User: One binding face has to satisfy two kinds of chemistry here: greasy side chains exposed on helices, and nearby loops that carry charged and polar groups. How does a nanobody serve both? The target is an SRPBCC family protein from BD1-7 clade bacterium, and the sequence may be one domain of it.
Target sequence: MAKTLYPYKTVGLDYFERAPFSVTVTQSMQCSMPALVESLAGDESWLTWAKGLRAITWHNKTPDMIGSTRRVEMVGNDIVEETFFHWDPTGRIAFYVTEGSLKPVNVFAENYAFKQVDVQTIELEWTVAIEASGVAGFMMKLFKPVMKMMFQGWLKNLKKQMENA
Starting nanobody: QVQLVESGGGLVQAGGSLRLSCAASRSTLINMYLGWYRQAPGKQRELVADINMFGVTDYADSVKGRFTIARDNAKNTAYLQMNSLKPEDTAVYYCNAIDFIRPGIELWGQGTQVTVSS

The two are predicted to dock like this:
């Protein structure tokens, strides 16, 4: 079954402060900032650490990555179309979903904030922000601890990937 | 080693109903993605209905309004209630479950035949 894609609302960086639902997880890792940024610009790295993803297809990559778009196919057959709207290699990368198969969702966006905390160590803060209507919105709030555990596990995979590279 | 087992298939006349069940032998289905797929002879396997870990259900257009997916956590069982069956619903039906917390745990059943006579 090819899932139907529905349009989602696009947002700016301020959304991560006002989103009705968000999950934030943080992970320290011993790697360079350029190495992390290069990993986030690719596709094989994402599929290795983010175990909920099955395939990534970039439609385009712009020179500064702003306006770059990709299709992401998830385990469980959900599909999203992502647009990177912020790309600062020194501290912040963000995207929103423009279309997705998650029917009750109206907004879906992610923020990756990172900083150098000592000579060899960066701290990455990953926020997933979602707005969903009705029962689905309520159920997501109930499942937040499970989602947080899942995303934290994926960031630990990223840490292992970056530290073994 | 962990397997899903479907049951409840069989022969039914058009307009009739069947309820498929899906049980796990050595694992819990609680908080897992659950999906029902079907494959008619000579066709690709297609997703019929699913319920994600948040309880959000979705259905193929061809079955919407006729089929209902449900989860019974007390019995550790997933169900597909199929009403108003049509000959084009004839297929082998498969249950699928995915644990997003422990990546790499995806379970499939062997399938159960549903045959709808005209």
């Amino acid at each position: 079954m090819a899932k139907t894609l529905y349009p989602y609302k696009t947002v700016g960086l301020d959304y991560f402060e006002r989103a009705p639902f968000s999950v934030t997880v943080t992970q320290s890792m011993q790697c360079s900032m350029p190495a992390l940024v290069e990993s986030l610009a690719g596709d094989e790295s994402w599929l290795t650490w983010a175990k909920g993803l099955r395939a990534i297809t970039w439609h385009n990559k712009t020179p500064d990555m702003i306006g770059s778009t990709r299709r992401v196919e998830m385990v469980g057959n959900d599909i999203v179309e992502e647009t990177f709207f912020h790309w600062d290699p020194t501290g912040r990368i963000a995207f929103y979903v423009t279309e997705g198969s998650l029917k009750p969702v109206n907004v879906f966006a992610e923020n990756y904030a990172f900083k150098q905390v000592d000579v060899q160590t960066i701290e990455l803060e990953w926020t997933v922000a979602i707005e969903a209507s009705g029962v689905a919105g309520f159920m997501m709030k109930l499942f937040k601890p499970v989602m947080k555990m899942m995303f934290q596990g994926w960031l630990k995979n990223l840490k292992k990937q970056m530290e073994n590279a | 080693q962990v397997q899903l087992v479907e049951s409840g298939g069989g022969l039914v006349q058009a307009g009739g109903s069947l309820r498929l069940s899906c049980a796990a032998s050595r694992s819990t289905l609680i908080n897992m993605y659950l999906g029902w797929y079907r494959q008619a002879p000579g066709k690709q396997r297609e997703l019929v209905a699913d319920i994600n870990m948040f309880g959000v259900t979705d259905y193929a257009d061809s079955v919407k309004g006729r089929f209902t997916i449900a989860r019974d956590n007390a019995k550790n069982t997933a169900y597909l209630q199929m009403n108003s069956l049509k000959p084009e619903d004839t297929a082998v039906y498969y249950c699928n479950a995915i644990d997003f917390i422990r990546p790499g745990i995806e379970l499939w059943g062997q399938g159960t035949q549903v045959t709808v006579s005209s």

Model: By dividing the work among its loops. Every verdict on binding here comes from a score computed on a predicted interface, and the structures are models too; nothing was measured. Residues are numbered sequentially along each chain.

In the starting model, the binder's CDR2 places Phe54 against the target's Met140, Phe143 and Met147, and Val56 against Pro104. Asp50 and Asp58, also in CDR2, both form salt bridges with the target's Lys3. Tyr33 in CDR1 rests on Gly76 and hydrogen-bonds to Asn77. CDR3 adds Ile98 and Phe100 against Val75, with Phe100 also reaching Met150, Ile101 against Val146, Pro103 against Lys51, and Glu106 paired with Arg54. From the framework, Tyr37 hydrogen-bonds to Asn77 and Leu47 touches Met1. This design is the first reference.

User: Start with CDR2. Should Asp58Tyr be considered a gain-of-binding variant?

Model: No, it is predicted to lose binding, so the reference stays. Asp58 pairs its negative charge with the target's Lys3. With Tyr58 the model finds no dependable placement, so no new contacts can be read. A likely reason is that a bulky aromatic suits the spot beside Lys3 less well than a small polar side chain.

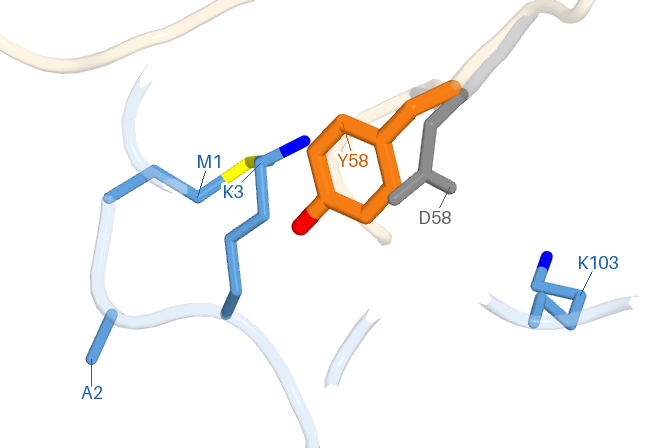
Asp58Tyr in close-up, with the old side chain in gray, the new one in orange and the target's Met1, Ala2, Lys3 and Lys103 in blue. Each close-up shows one of several predicted models, with close polar atoms joined by dashes; the text goes by what most predictions agree on, which may be fewer bonds.

User: Now CDR1. Would the Tyr33Ser mutant be preferred over the reference for engaging the target?

Model: No, the reference is predicted to bind better, and it is kept. Tyr33 lies against the target's Gly76 and hydrogen-bonds to Asn77. Ser33 comes without a trustworthy pose, so its contacts are unknown. Serine is much smaller, and probably too short to replace what tyrosine does here.

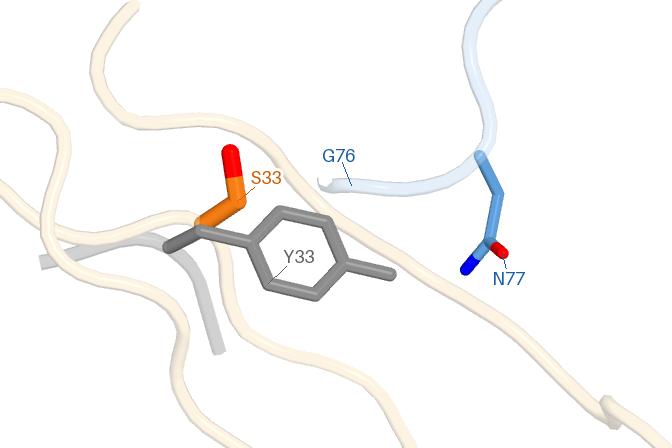
Tyr33Ser in close-up, with the target's Gly76 and Asn77.

User: Arg102 sits in CDR3. Is the Arg102Gly mutant a weaker or stronger partner for the target?

Model: Stronger, by prediction, and it becomes the new reference. The contacts don't explain why. Neither Arg102 nor Gly102 has a steady contact with the target, and the binder shifts in a way that costs some: Phe54 leaves Met147, Val56 leaves Pro104 and Pro103 leaves Lys51. Glycine does remove a large, charged side chain and make the loop more flexible, but whether either matters here is open.

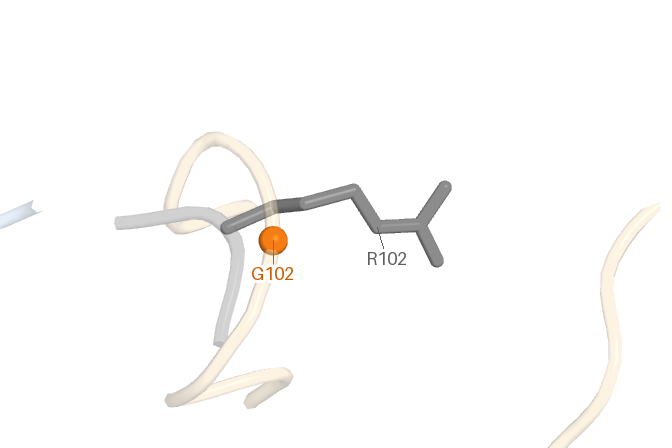
Arg102Gly in close-up, with the old binder laid onto the new pose and no target residue near enough to be drawn.

User: Next, a double mutant: Asp50Ser in CDR2 with Ile105Val in CDR3. Would Asp50Ser/Ile105Val hurt how this binder sticks to the target?

Model: Yes, it's predicted to hurt, and the reference is unchanged. In the shifted pose Asp50 only grazes the target's Gly76, and Ser50 has no steady contact. Residue 105 has none either before or after. Elsewhere, Ile101 loses its contact with Val146, which may be part of the cost. Because the two substitutions arrive together, the loss can't be assigned to either.

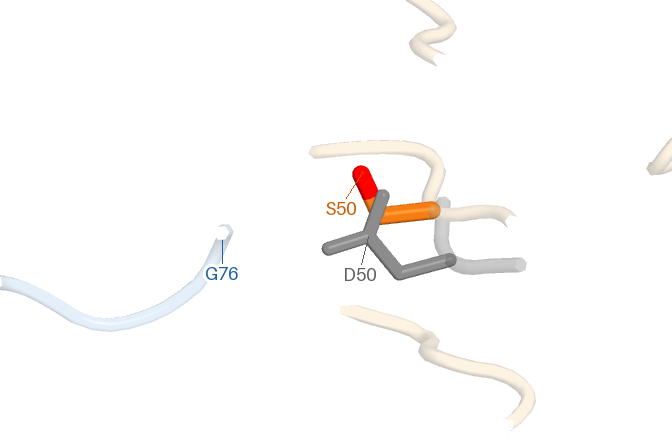
Asp50Ser, one of the two substitutions in this mutant, in close-up with the target's Gly76.

User: Another pair, this time across CDR1 and CDR2. What is the expected affinity change for Tyr33Lys/Asp58Ser?

Model: A large increase is predicted, and this mutant becomes the reference. Tyr33 was resting on the target's Val75. Lys33 instead forms a salt bridge with Asp78, hydrogen-bonds to the backbone of Gly76 and lies against that glycine, although it also sits near the like-charged Lys3. Ser58 swaps the old salt bridge with Lys3 for a hydrogen bond to the same residue.

The pose shifts as well. Ile30 and Met53 now meet Phe143 and Asn31 meets Val146, while Ile101 leaves Val146. The new charge pairing with Asp78 plausibly helps, but the pair was tried together, so neither substitution can claim the gain.

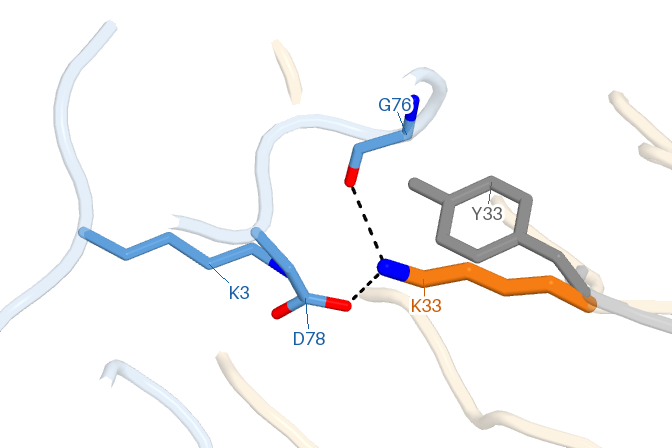
Tyr33Lys, one of the two substitutions in this mutant, in close-up with the old binder laid onto the new pose and the target's Lys3, Gly76 and Asp78.

User: Back to CDR3. Should Phe100Arg be considered a gain-of-binding variant?

Model: No, it is predicted to lose binding, and by a wide margin; the reference stays. Phe100 sits against the target's Gly52, Met150 and Trp154, and its backbone hydrogen-bonds to Trp154. For Arg100 the model offers no reliable pose. The likely problem is a charged side chain where the surroundings, Met150 and Trp154 above all, favor a greasy one.

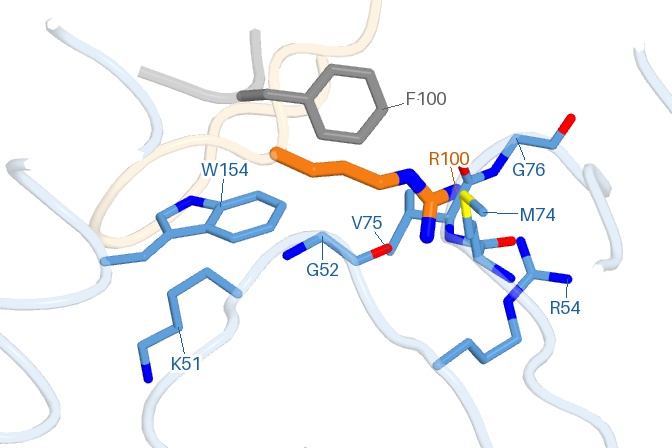
Phe100Arg in close-up, laid onto the earlier pose, with the target's Lys51, Gly52, Arg54, Met74, Val75, Gly76 and Trp154.

User: Phe54Tyr in CDR2 adds just one hydroxyl. Would that mutant be preferred over the reference for engaging the target?

Model: No, the reference is predicted to bind far better, and it is retained. Phe54 nestles among the target's Met139, Met140, Phe143 and Met147, all of them greasy. Tyr54 yields no pose worth reading. Tyrosine keeps the ring, so the added polar group is the probable culprit: it would have little to pair with among those side chains.

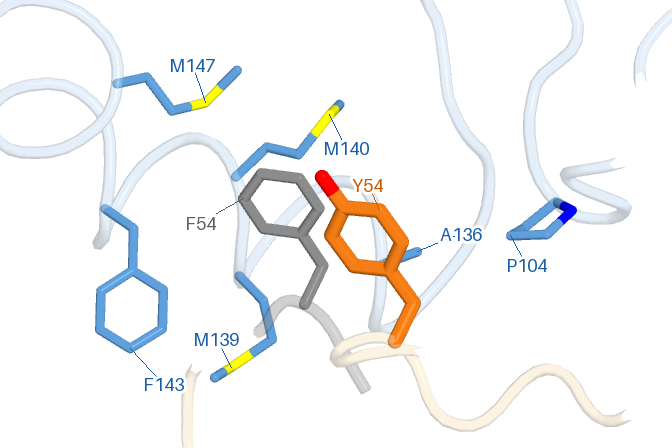
Phe54Tyr in close-up, with the target's Pro104, Ala136, Met139, Met140, Phe143 and Met147.

User: Two positions along, is the Val56Ile mutant a weaker or stronger partner for the target?

Model: Stronger, the prediction says, and it becomes the reference. Val56 touches the target's Pro104. Ile56 keeps that contact and adds Leu102 and Ala136. Isoleucine is slightly larger and just as greasy, so it probably covers more of this nonpolar surface.

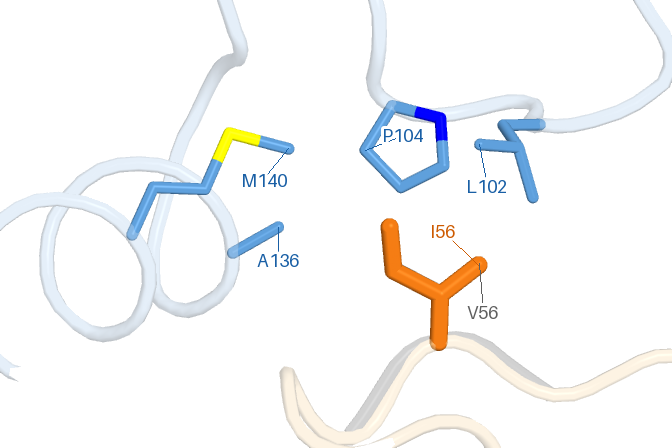
Val56Ile in close-up, with the target's Leu102, Pro104, Ala136 and Met140.

User: Asp50Ser appeared earlier with a partner. Would Asp50Ser alone hurt how this binder sticks to the target?

Model: Yes, and the predicted harm is large, so the reference stands. In the current pose Asp50 has a salt bridge with the target's Lys3, and Ser50 makes no steady contact at all. Other contacts go too: Ile30 with Phe143, Ser58 with the side chain of Lys3, and the hydrogen bond from Gly102's backbone to Lys51. The simplest inference is that Lys3 needs the negative charge that serine lacks. This mutant isolates the substitution, which the earlier pair could not.

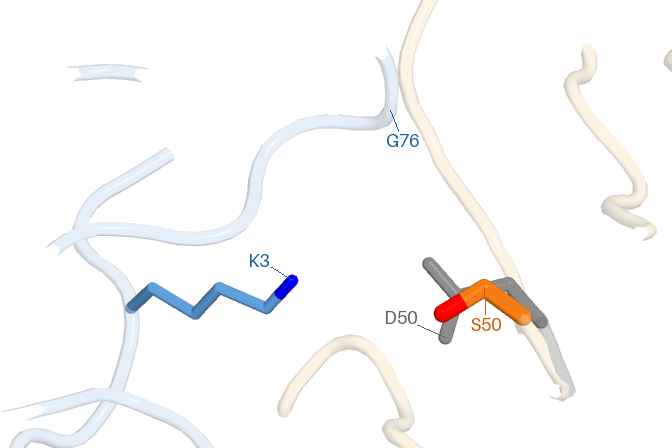
Asp50Ser in close-up, with the target's Lys3 and Gly76.

User: What is the expected affinity change for Ile101Tyr, in CDR3?

Model: A decrease is predicted, and the reference is kept. Ile101 touches the target's Met149 and Met150, while Tyr101 holds only Met150. Its neighbor Phe100 moves onto Val75, giving up Met150 and Trp154, and Gly102's backbone loses its hydrogen bond to Lys51. The larger ring may fit poorly and disturb the loop around it.

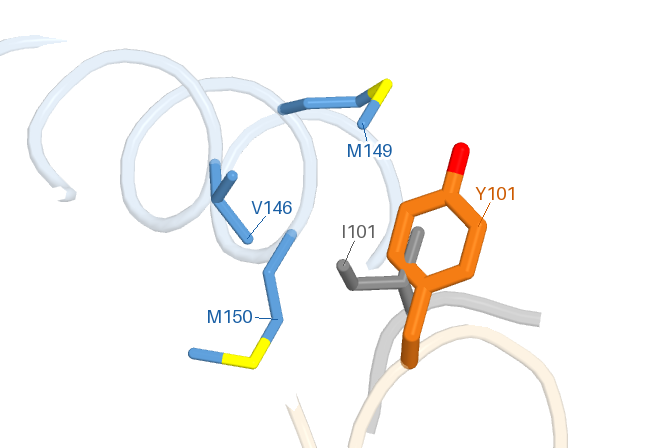
Ile101Tyr in close-up, with the target's Val146, Met149 and Met150.

User: Position 58 is a serine now. Should Ser58Ile be considered a gain-of-binding variant?

Model: No, a large loss of binding is predicted, and the reference is unchanged. Ser58 hydrogen-bonds to the target's Lys3 and rests against it. Ile58 only brushes Asp78, Ser101 and Leu102. Asp50 also loses its salt bridge with Lys3, Lys33 moves away from that lysine, and Phe100's backbone gives up its hydrogen bond to Trp154. A bulky, greasy side chain that cannot hydrogen-bond is probably a poor neighbor for Lys3, in keeping with the earlier loss with tyrosine.

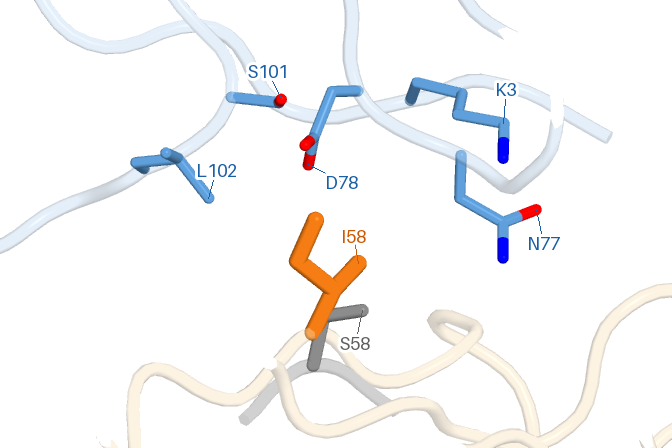
Ser58Ile in close-up, with the target's Lys3, Asn77, Asp78, Ser101 and Leu102.

User: Would the Pro103Gly mutant, in CDR3, be preferred over the reference for engaging the target?

Model: No; neither is predicted to bind better, and the reference carries on. Both Pro103 and Gly103 make only marginal contact with the target's Lys51. The neighbors do rearrange: Phe100 trades Trp154, including the backbone hydrogen bond, for Val75, and Ile101 leaves Met150. Since the prediction hardly changes, those gains and losses may roughly cancel.

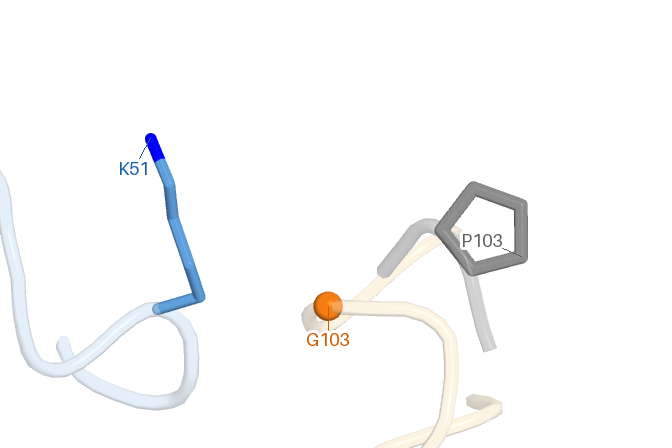
Pro103Gly in close-up, with the old binder laid onto the new pose and the target's Lys51.

User: And next door, is the Gly104Ser mutant a weaker or stronger partner for the target?

Model: Apparently neither, so the reference stays. Gly104 lies at the edge of the target's Lys51, and Ser104 does the same. Serine is small, and it probably adds too little contact to matter.

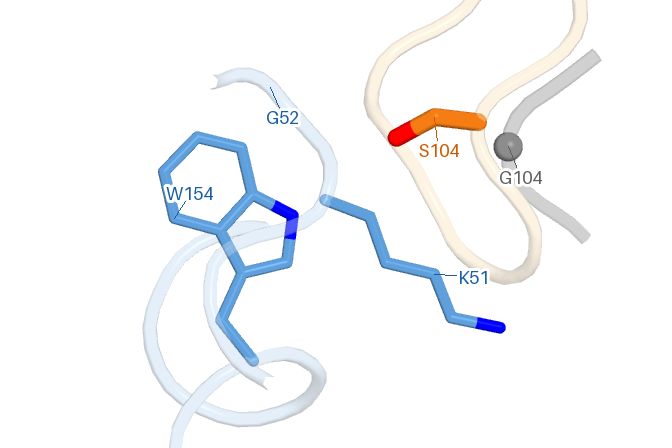
Gly104Ser in close-up, with the target's Lys51, Gly52 and Trp154.

User: Here is a CDR2 pair: Asp50Trp with Phe54Leu. Would Asp50Trp/Phe54Leu hurt how this binder sticks to the target?

Model: Yes, severely, according to the prediction, and the reference is kept. It has Asp50 paired with the target's Lys3, and Phe54 set among Met139, Met140, Phe143 and Met147. The double mutant has no pose firm enough to show what replaces them. Tryptophan lacks the negative charge and leucine lacks the aromatic ring, so either could contribute, but the pair doesn't say how much each costs.

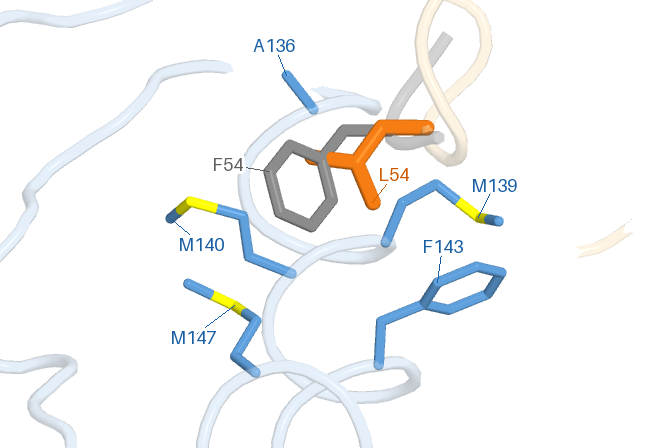
Phe54Leu, one of the two substitutions in this mutant, in close-up with the target's Ala136, Met139, Met140, Phe143 and Met147.

User: Return to position 104 with a larger side chain. What is the expected affinity change for Gly104Leu?

Model: An increase is predicted, and this mutant becomes the reference. Gly104 had only a slight contact with the target's Lys51, whereas Leu104 sits against Val75. Phe100 joins it on Val75 but leaves Trp154, losing the backbone hydrogen bond there, and Ile101 leaves Met150. The new greasy contact probably outweighs those losses. It also fits that small, polar serine made no difference here.

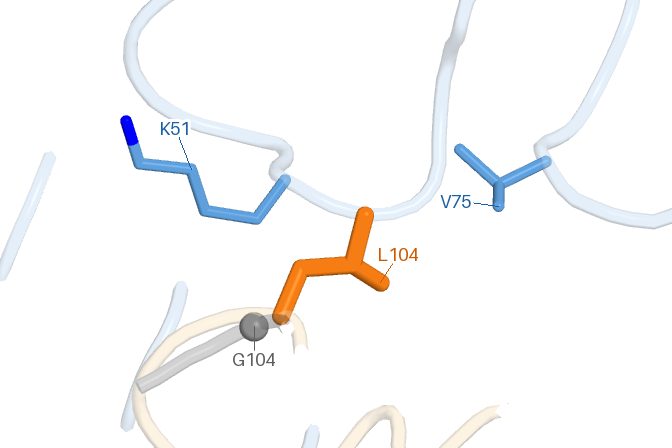
Gly104Leu in close-up, with the target's Lys51 and Val75.

User: Asparagine resembles aspartate in size but is uncharged. Should Asp50Asn be considered a gain-of-binding variant?

Model: No, it is predicted to lose binding, and the reference stays. Asp50 has its salt bridge with the target's Lys3; Asn50 hydrogen-bonds to the backbone of Gly76 instead. Ser58 loses its contact with the side chain of Lys3, and Lys33 is no longer close to that lysine. The new hydrogen bond apparently doesn't make up for the missing charge, which agrees with the loss seen for serine alone.

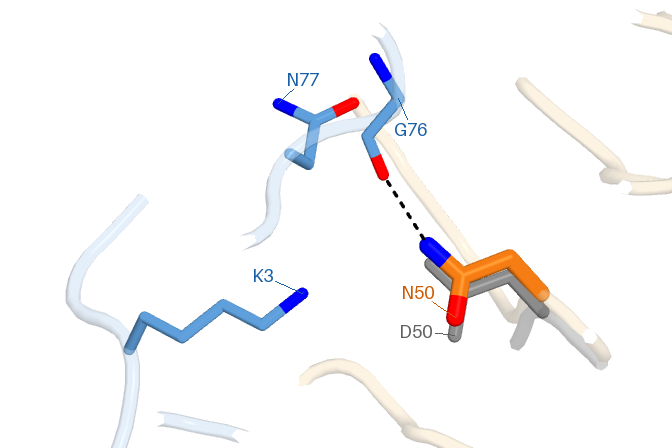
Asp50Asn in close-up, with the target's Lys3, Gly76 and Asn77.

User: Would the Ile101Phe mutant be preferred over the reference for engaging the target?

Model: No, the reference is predicted to bind better, and it remains. The contacts alone don't show why: Ile101 touches the target's Val146 and Met149, and Phe101 keeps both and adds Met150. As with tyrosine, the larger aromatic ring may simply fit less comfortably, but that is a guess from size.

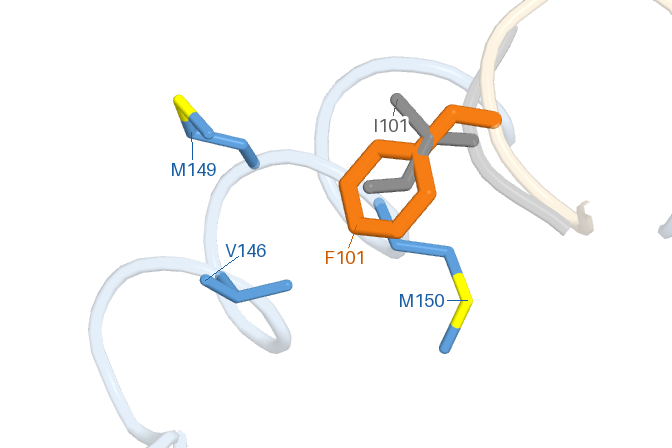
Ile101Phe in close-up, with the target's Val146, Met149 and Met150.

User: Methionine is greasy and flexible. Is the Phe54Met mutant a weaker or stronger partner for the target?

Model: Weaker, by prediction, so the reference is retained. Phe54 touches the target's Met139, Met140, Phe143 and Met147; Met54 keeps only the first two. Met53 also leaves Val146, while Leu104 gains Lys51. Without the aromatic ring, the side chain probably fills this greasy site less well.

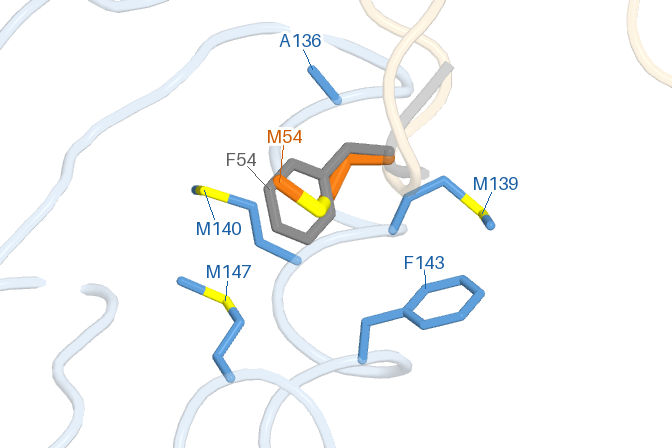
Phe54Met in close-up, with the target's Ala136, Met139, Met140, Phe143 and Met147.

User: Which design stands as the overall best, then?

Model: The reference that gained Leu104. It differs from the start by Tyr33Lys, Val56Ile, Asp58Ser, Arg102Gly and Gly104Leu, and it is predicted to bind far better than the start, with a confidently modelled interface.
Final nanobody: QVQLVESGGGLVQAGGSLRLSCAASRSTLINMKLGWYRQAPGKQRELVADINMFGITSYADSVKGRFTIARDNAKNTAYLQMNSLKPEDTAVYYCNAIDFIGPLIELWGQGTQVTVSS

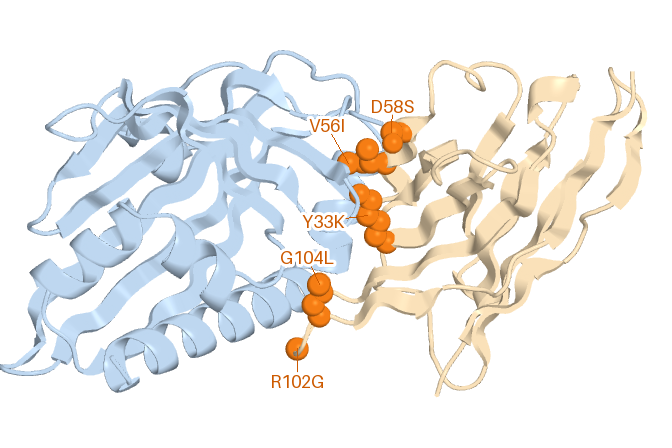
The whole final complex, with the target in pale blue, the binder in pale orange and the side chains that differ from the start as orange spheres.

User: So what does this target want from a binder?

Model: The predictions favor a greasy center with well-placed charge beside it. Position 54 should be phenylalanine, set among the target's Met139, Met140, Phe143 and Met147. Tyrosine and methionine each lose there, and leucine was tried only in a losing pair. Position 56 favors isoleucine over valine, against Leu102, Pro104 and Ala136.

Around Lys3, keep a negative charge at position 50; serine and asparagine both fall short. Position 58 favors something small and polar, and bulky tyrosine or isoleucine is best avoided. Lysine at 33 can pair with Asp78, but its benefit was seen only together with Ser58, so the credit is shared.

In CDR3, keep position 100 greasy and avoid arginine. Isoleucine at 101 is preferred to either larger aromatic tried. Leucine at 104 helps by meeting Val75, while serine adds nothing over glycine. Glycine is favored over arginine at 102 for reasons the contacts leave unclear, and 103 tolerates proline or glycine. Tyr37, Leu47 and Ile98 also touch the target in the final model, but no substitution tests them, so their importance remains open.